Side-chain replacements in a nanobody against Alicyclobacillus YlbF

The nanobody covers a helical surface of YlbF, a cell fate regulator of the YheA/YmcA/DUF963 family from Alicyclobacillus. On this surface, a hydrophobic patch adjoins a polar stretch rich in glutamate. Every structure and binding outcome here is a prediction from a modelled interface, not a measurement.

Target sequence: MNSPKPVDMVELLSLTEELADAILESDEVKAYQEAEAKLQNNPKARKLLQQFQDLTEQIAELQARGVPAIHMANMLKTLESVKQELDSEPEAVLLQKSAENVENLLEQIGKQMARPLTEPYTFKKD

Starting nanobody sequence: QVQLVESGGGLVQAGDSLRLACAASGIILSPYPVGWFRQAPGKEREYIARIANFGDKTYYADSVKGRYTISRDNAKNTAYLQMNSLKPEDTANYYCAASNGVFYGRGASSYNYWGQGTQVTVSS

This is the structural model for those sequences.
């Protein structure tokens, strides 16, 4: 029966920084950063994205505070309209797709970190 | 109080169809993506499908692509999972989930609200 070894916090923090750096250098994160830059160079798409994010945050705050749905009906209609316009912008479509790819990468990394430590490591090549 | 309640599960034969519903109360579901997950006994929770906020795009895990269809009816504050050509391997407890974020993925960690689950059992 194996006992777990104590965690070396200095080593853990160093490995965590190395992982974060590797994530930032990934093709997925670089593609996301390029998509964001392209969107920032399209003023219409940039304003639509900002509107979308602001409305989404406002709706989430109101729902968390228990505000009844009827008081948010106009905000929801506006949000849907903004989403439809945003989905017509190629730079916004690219940004959403690249963001999904980053999320998938982070999910795969999270599954690896949650694997039981008592099982043998299995390396899988792409 | 936010609630997601799954319904429509049951015992069916291989090859049958089932339609699951996920009714939301305490939140307006339309601005949020919805996902379906399943968990068989002794296994990890498995991503099945997700649908975008407001309903314009859908995504599926390879294991169910072509057999399952996710949809939503925002007026009824409800999402659906149509399951066709069911196999014994589809036997599981099925959960719906909603994300409160702008982005949504295949991982359970992307979802903040969860239903209690509805059991689907497929016999051969």
């Amino acid at each position: 029966m194996n006992s777990p070894k104590p965690v070396d916090m200095v080593e853990l923090l160093s490995l965590t920084e190395e992982l974060a750096d590797a994530i930032l250098e990934s093709d997925e994160v670089k593609a996301y950063q390029e998509a964001e830059a392209k969107l920032q160079n399209n003023p219409k798409a940039r304003k639509l994205l900002q509107q979308f994010q602001d409305l989404t945050e406002q709706i989430a705050e109101l729902q968390a505070r228990g505000v009844p749905a009827i008081h948010m009906a106009n905000m929801l209609k506006t949000l849907e309209s903004v989403k439809q316009e945003l989905d017509s912008e190629p730079e916004a479509v690219l940004l959403q797709k690249s963001a999904e790819n980053v999320e998938n990468l982070l999910e795969q990394i999270g599954k690896q970190m949650a694997r039981p430590l008592t099982e043998p490591y299995t390396f899988k090549k792409d | 109080q936010v609630q997601l309640v799954e319904s429509g599960g049951g015992l069916v034969q291989a090859g049958d169809s089932l339609r699951l519903a996920c009714a939301a109360s305490g939140i307006i579901l339309s601005p949020y993506p919805v996902g379906w997950f399943r968990q068989a006994p002794g296994k990890e929770r498995e991503y099945i499908a997700r649908i975008a906020n407001f309903g314009d795009k859908t995504y599926y895990a390879d294991s169910v692509k072509g057999r399952y269809t996710i949809s939503r009816d925002n007026a009824k504050n409800t999402a659906y999972l149509q399951m066709n050509s069911l196999k014994p391997e589809d036997t599981a407890n099925y959960y719906c989930a909603a994300s409160n974020g702008v982005f949504y993925g295949r991982g359970a960690s992307s979802y903040n609200y969860w239903g209690q689950g509805t059991q689907v059992t497929v016999s051969s």

Residues are numbered sequentially along each chain, not by an antibody scheme. Initially, binder Ile28 and Pro31 in CDR1 lie against target Leu76, CDR2 covers the region around target Lys83, and CDR3 reaches from target Phe52 to Asn104. Each step modifies the parent sequence, meaning the best design so far, and is compared with it.

Step 1, D56K in CDR2, leaves predicted affinity about the same. Binder Asp56 forms a salt bridge with target Lys83 but sits near the like charge of target Asp87, whereas lysine makes no lasting contact. Losing an attraction and a repulsion together may cancel out. The replacement is not kept.

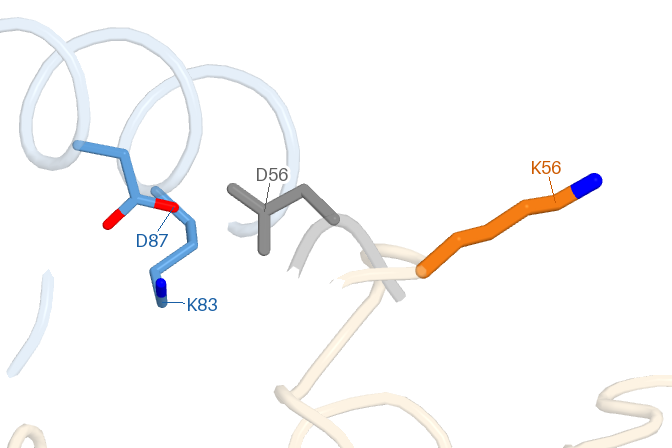
D56K near target Lys83 and Asp87, with the old side chain gray, the new one orange and target residues blue. These views use one predicted model apiece and draw its polar contacts as dashes; the text counts only contacts that most of the models share.

In step 2, S30E in CDR1 is predicted to be harmless but no help. Binder Ser30 only grazes target Leu76, and the glutamate approaches the like charge of target Glu80 at no evident cost. The parent sequence stays.

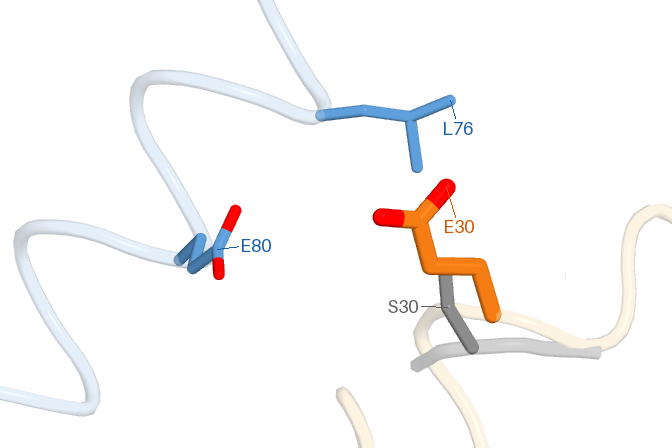
S30E with target Leu76 and Glu80.

Step 3, P31T in CDR1, underperforms in silico and is dropped. The proline rests on target Leu76, while threonine meets target Leu79 instead. Some contacts form elsewhere, but binder Ile28 loses its backbone hydrogen bond to target Gln63 and binder Asp56 its salt bridge, suggesting that threonine disturbs how the loops sit.

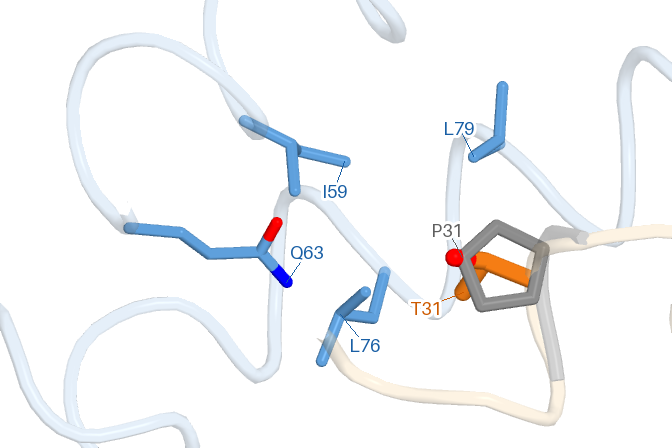
P31T with target Ile59, Gln63, Leu76 and Leu79.

Step 4 combines F54L in CDR2 with G107A and S110L in CDR3, and predicted affinity decreases sharply. In the parent sequence, which is retained, Phe54 lies against target Leu79, Glu80 and Lys83, Gly107 skims target Glu107, and Ser110 hydrogen-bonds to target Glu103. The variant cannot be placed reliably, so its contacts offer no explanation.

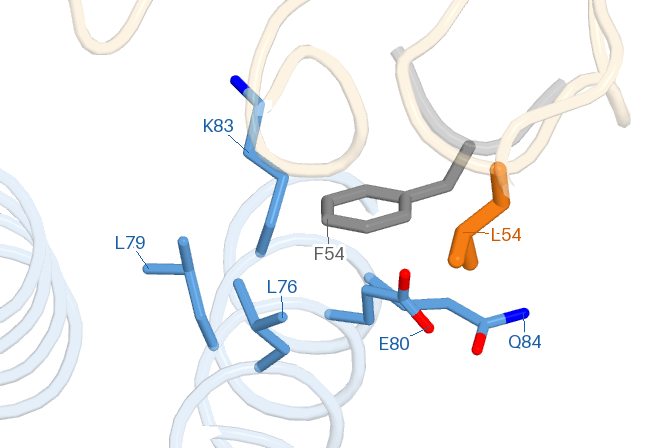
F54L with target Leu76, Leu79, Glu80, Lys83 and Gln84.

With I28T and F54Y, the step 5 variant is predicted to bind far worse and is discarded. Binder Ile28 normally nestles against target Ala69, Met72 and Leu76. Both replacements add a hydroxyl to a nonpolar contact, which may be costly, but the variant's placement is too uncertain to confirm this.

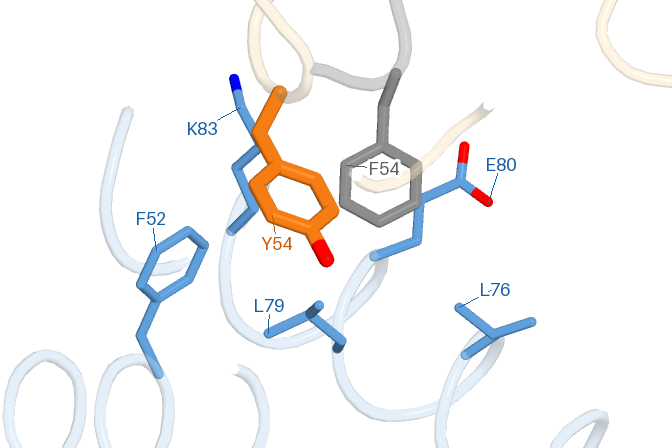
F54Y, laid onto the earlier design's pose, with target Phe52, Leu76, Leu79, Glu80 and Lys83.

Step 6 pairs Y59F in CDR2 with G107L in CDR3, and predicted affinity increases. Binder position 59 gives up a marginal contact with target Glu100, while the new Leu107 lies against target Glu103 and Glu107, plausibly along the nonpolar stems of these glutamates. Neither replacement is tested alone, and both enter the parent sequence.

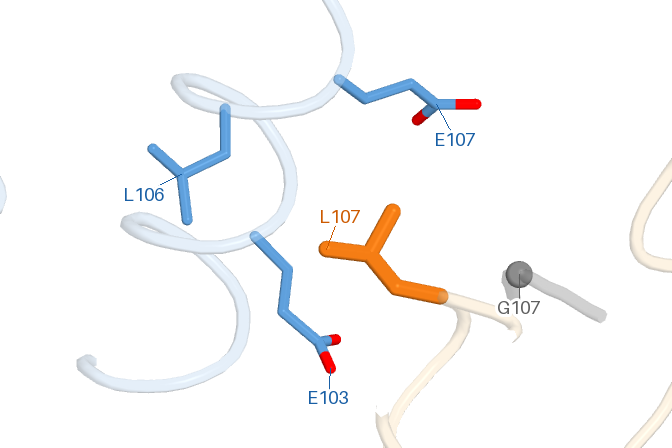
G107L with target Glu103, Leu106 and Glu107.

In step 7, Y104K in CDR3 is predicted to be harmful and is not kept. Binder Tyr104 leans on target Gln96 and hydrogen-bonds to it through the backbone. Lysine loses both interactions and only brushes target Glu103, so its charge apparently finds no firm partner.

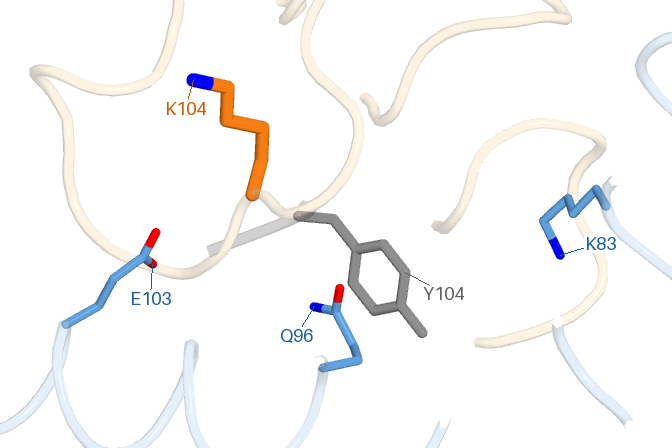
Y104K with target Lys83, Gln96 and Glu103.

Step 8, I27L in CDR1 with F103N in CDR3, underperforms in silico and is set aside. Binder position 27 stays at the fringe of target Gln63. Binder Phe103 covers target Gln96, but asparagine holds no contact, and the neighbouring Tyr104 loses its backbone hydrogen bond. The missing ring is a plausible cause, though it is not isolated.

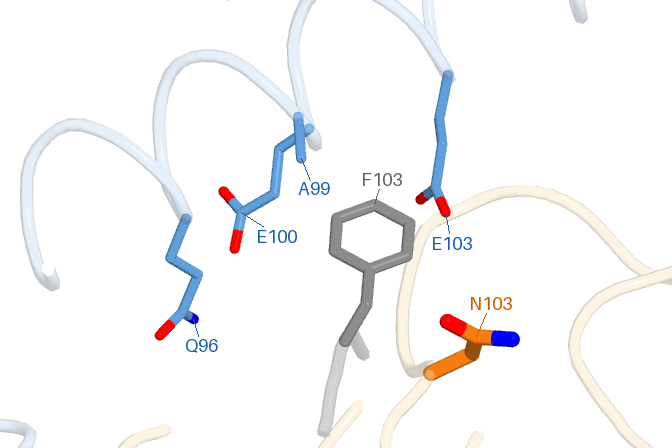
F103N with target Gln96, Ala99, Glu100 and Glu103.

With G105D in CDR3, step 9 is predicted to bind worse. The glycine scarcely meets target Glu103, whereas aspartate forms a salt bridge with target Lys83. However, the nanobody shifts, losing the salt bridge from its Arg50 to target Glu100 and backbone hydrogen bonds to target Gln96 and Glu103. These losses probably outweigh the gain, and glycine stays.

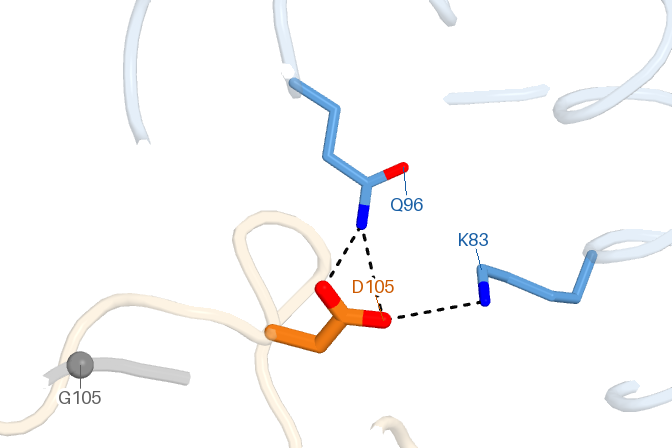
G105D with target Lys83 and Gln96, the old binder laid onto the new pose.

Step 10 introduces I27L, P31A and G105H, and predicted affinity holds roughly level. Binder Leu27 remains peripheral, Ala31 gives up the proline's contacts with target Leu76 and Leu79, and binder His105 touches and hydrogen-bonds to target Glu103. Binder Tyr104 also gains hydrogen bonds to target Lys83 and Asp87. Gains and losses may balance, and none of the replacements is carried forward.

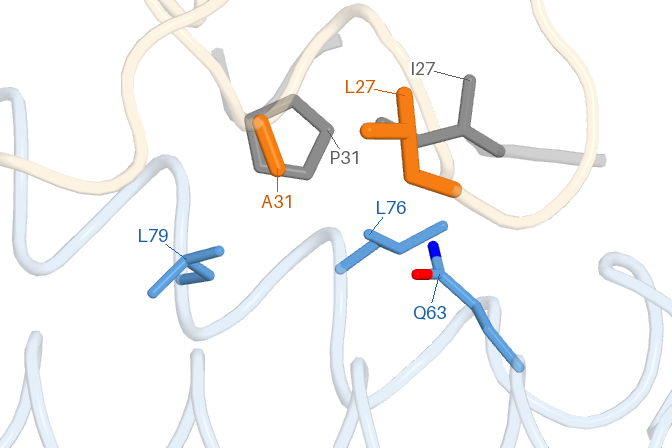
P31A and I27L with target Gln63, Leu76 and Leu79.

Step 11 makes N53D in CDR2, and predicted affinity decreases. Aspartate keeps the asparagine's contact with target Lys83 and adds a salt bridge to it, but also lies near target Asp87. That repulsion, or the cost of partly burying a charge, may exceed the benefit. Asparagine is retained.

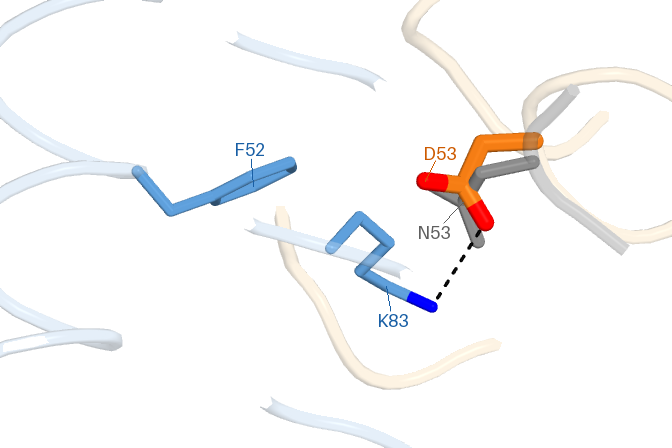
N53D with target Phe52 and Lys83.

Step 12, R106P in CDR3, outperforms the parent sequence in silico and takes its place. The arginine hydrogen-bonds to target Glu103 and Asn104 and forms a salt bridge with target Glu107. Proline simply rests against target Glu103, but binder Leu107 gains a backbone hydrogen bond to that residue, and binder Asp56 regains its salt bridge. The rigid ring may hold the loop in a shape that fits the helix.

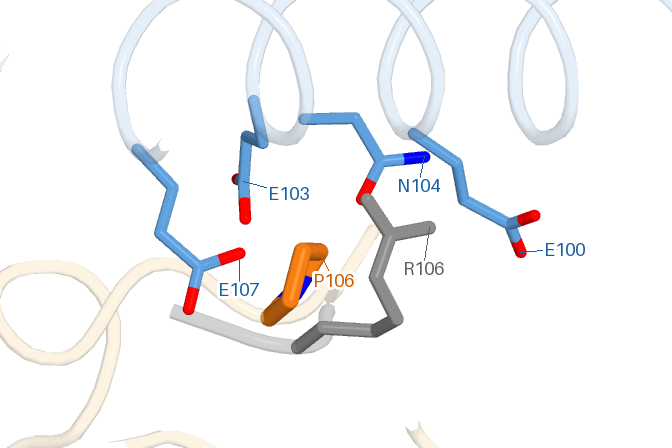
R106P with target Glu100, Glu103, Asn104 and Glu107.

In step 13, Y32A and V34I in CDR1 with V102P in CDR3 are together predicted to be very harmful, and are dropped. Binder Ala32 loses the tyrosine's light contacts, and position 34 stays off the target. Binder Pro102 keeps target Leu49 and Phe52 but trades Gln53 for Lys83 and Leu86. The nanobody moves, drawing its Ile28 off target Ala69 and Leu76, which may contribute to the decline.

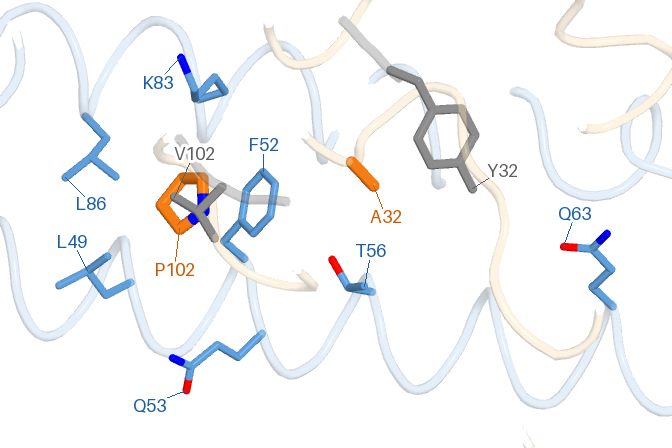
V102P and Y32A with target Leu49, Phe52, Gln53, Thr56, Gln63, Lys83 and Leu86.

Step 14, I27V, is neutral in silico and is not adopted. Either side chain only just reaches target Gln63, consistent with a minor role for this CDR1 position.

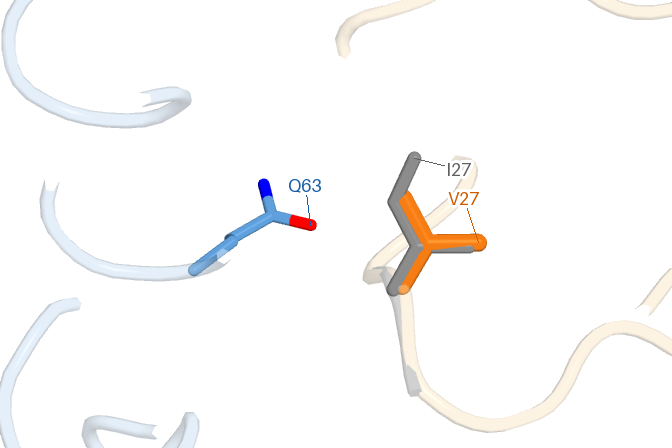
I27V with target Gln63.

Step 15 joins V102P with S110G, and predicted affinity decreases steeply, so neither is kept. Proline retains the valine's contacts with target Leu49 and Phe52 but not Gln53, and glycine removes the serine's hydrogen bond to target Glu103. Binder Ile28 also loses its backbone hydrogen bond and Asp56 its salt bridge. Either replacement, or both, could be responsible.

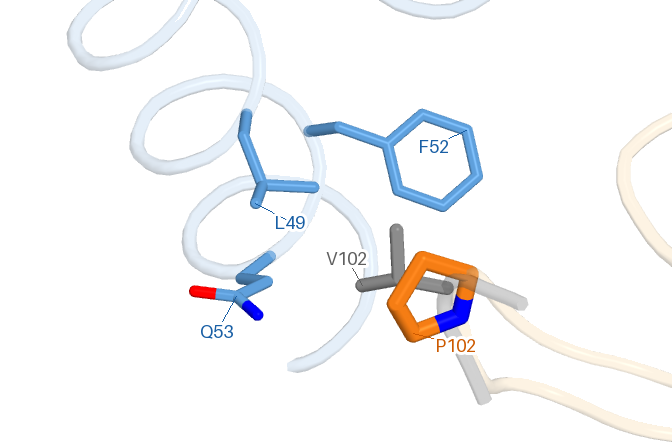
V102P with target Leu49, Phe52 and Gln53.

The step 16 variant, carrying G26N, F54S and L107F, is predicted to bind far worse and is discarded. Binder position 26 in CDR1 remains marginal. Serine abandons the ring's contacts with target Leu79, Glu80 and Lys83, and binder Phe107 misses target Leu106, which leucine reaches. The nanobody settles differently, perhaps because hydrophobic contacts weaken in separate loops at once.

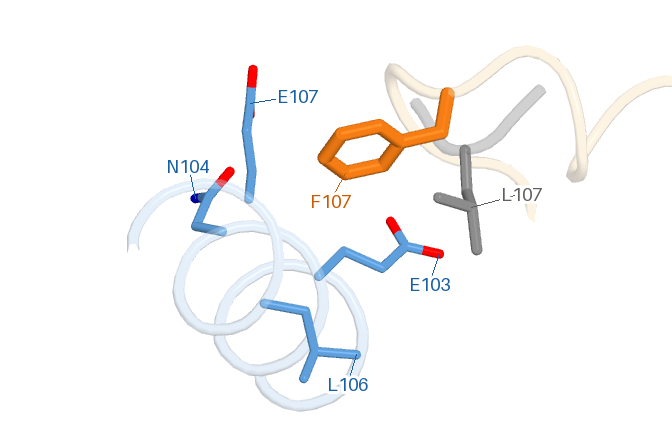
L107F with target Glu103, Asn104, Leu106 and Glu107.

Step 17 brings Y32L, F103W and Y104S, a set that is predicted to be helpful and enters the parent sequence. Binder Leu32 and Ser104 hold no persistent contacts, giving up those of the tyrosines. Where binder Phe103 meets target Leu95 and Gln96, tryptophan also reaches target Leu86 and Ala92 and hydrogen-bonds to target Asp87 and Gln96. A larger ring bearing a hydrogen-bond donor seems suited to this mixed site, although its effect is not tested separately.

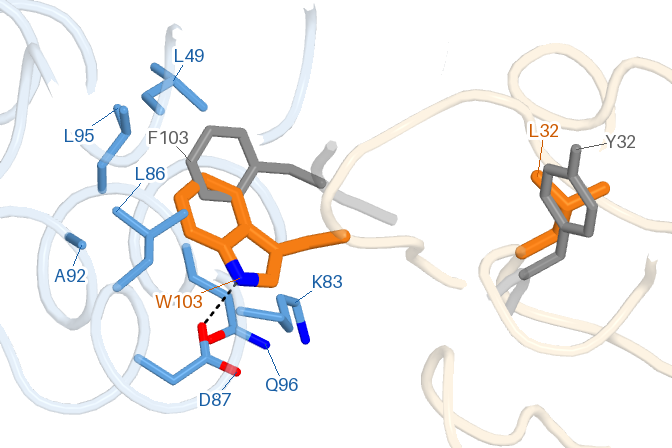
F103W and Y32L with target Leu49, Lys83, Leu86, Asp87, Ala92, Leu95 and Gln96.

Step 18, with S30L, N53E and L107H, underperforms in silico by a wide margin and is dropped. Binder Leu30 finds no stable partner, and Glu53 touches target Lys83 without the asparagine's hydrogen bond. Binder His107 gains hydrogen bonds to target Asn104 and Glu107 but leaves target Leu106, while binder Trp103 loses its bond to target Asp87. The new polar contacts apparently fail to compensate.

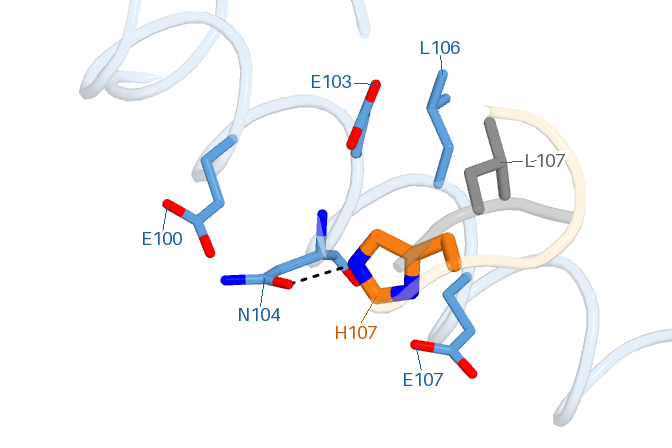
L107H with target Glu100, Glu103, Asn104, Leu106 and Glu107.

The best design overall comes from step 17. It carries Y32L, Y59F, F103W, Y104S, R106P and G107L, has a confidently modelled interface, and is predicted to bind far better than the starting nanobody.

Final sequence: QVQLVESGGGLVQAGDSLRLACAASGIILSPLPVGWFRQAPGKEREYIARIANFGDKTFYADSVKGRYTISRDNAKNTAYLQMNSLKPEDTANYYCAASNGVWSGPLASSYNYWGQGTQVTVSS

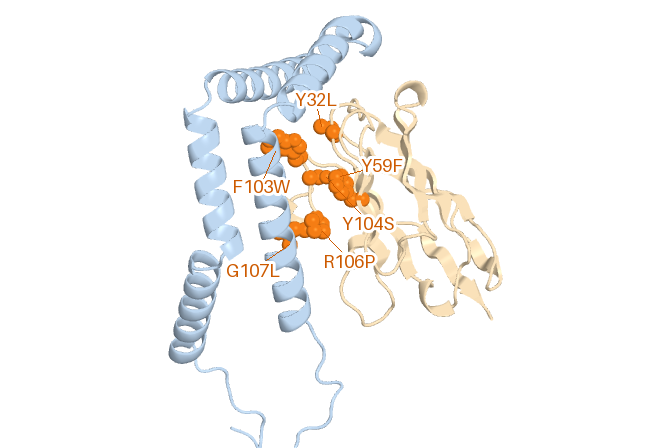
The whole final complex, with the target pale blue, the binder pale orange and side chains that differ from the start as orange spheres.

Against this target, the predictions favor nonpolar contacts spread across all three loops. Binder Ile28 and Pro31 cover the patch formed by target Ala69, Met72, Leu76 and Leu79, and the aromatic binder Phe54 covers target Leu79, Glu80 and Lys83. In CDR3, the favored combination has Val102 on target Leu49 and Phe52, a large aromatic at 103 between target Leu86 and Gln96, proline at 106, and an aliphatic Leu107 reaching target Leu106. Polar support comes from binder Arg50 at target Glu100, a neutral binder Asn53 at target Lys83, and binder Ser110 and the CDR3 backbone at target Glu103. Binder positions 27, 30 and 56 tolerate the single replacements tried.

The predictions disfavor an acid at binder position 53 or 105, even when it forms a salt bridge, as well as threonine at 31 and lysine at 104. Variants that replace binder Ile28, Phe54, Val102, Leu107 or Ser110, or put asparagine at 103, are also predicted to bind worse, although each carries other replacements that may share the cost. Overall, the modelled surface rewards close-fitting hydrophobic side chains more than added charge.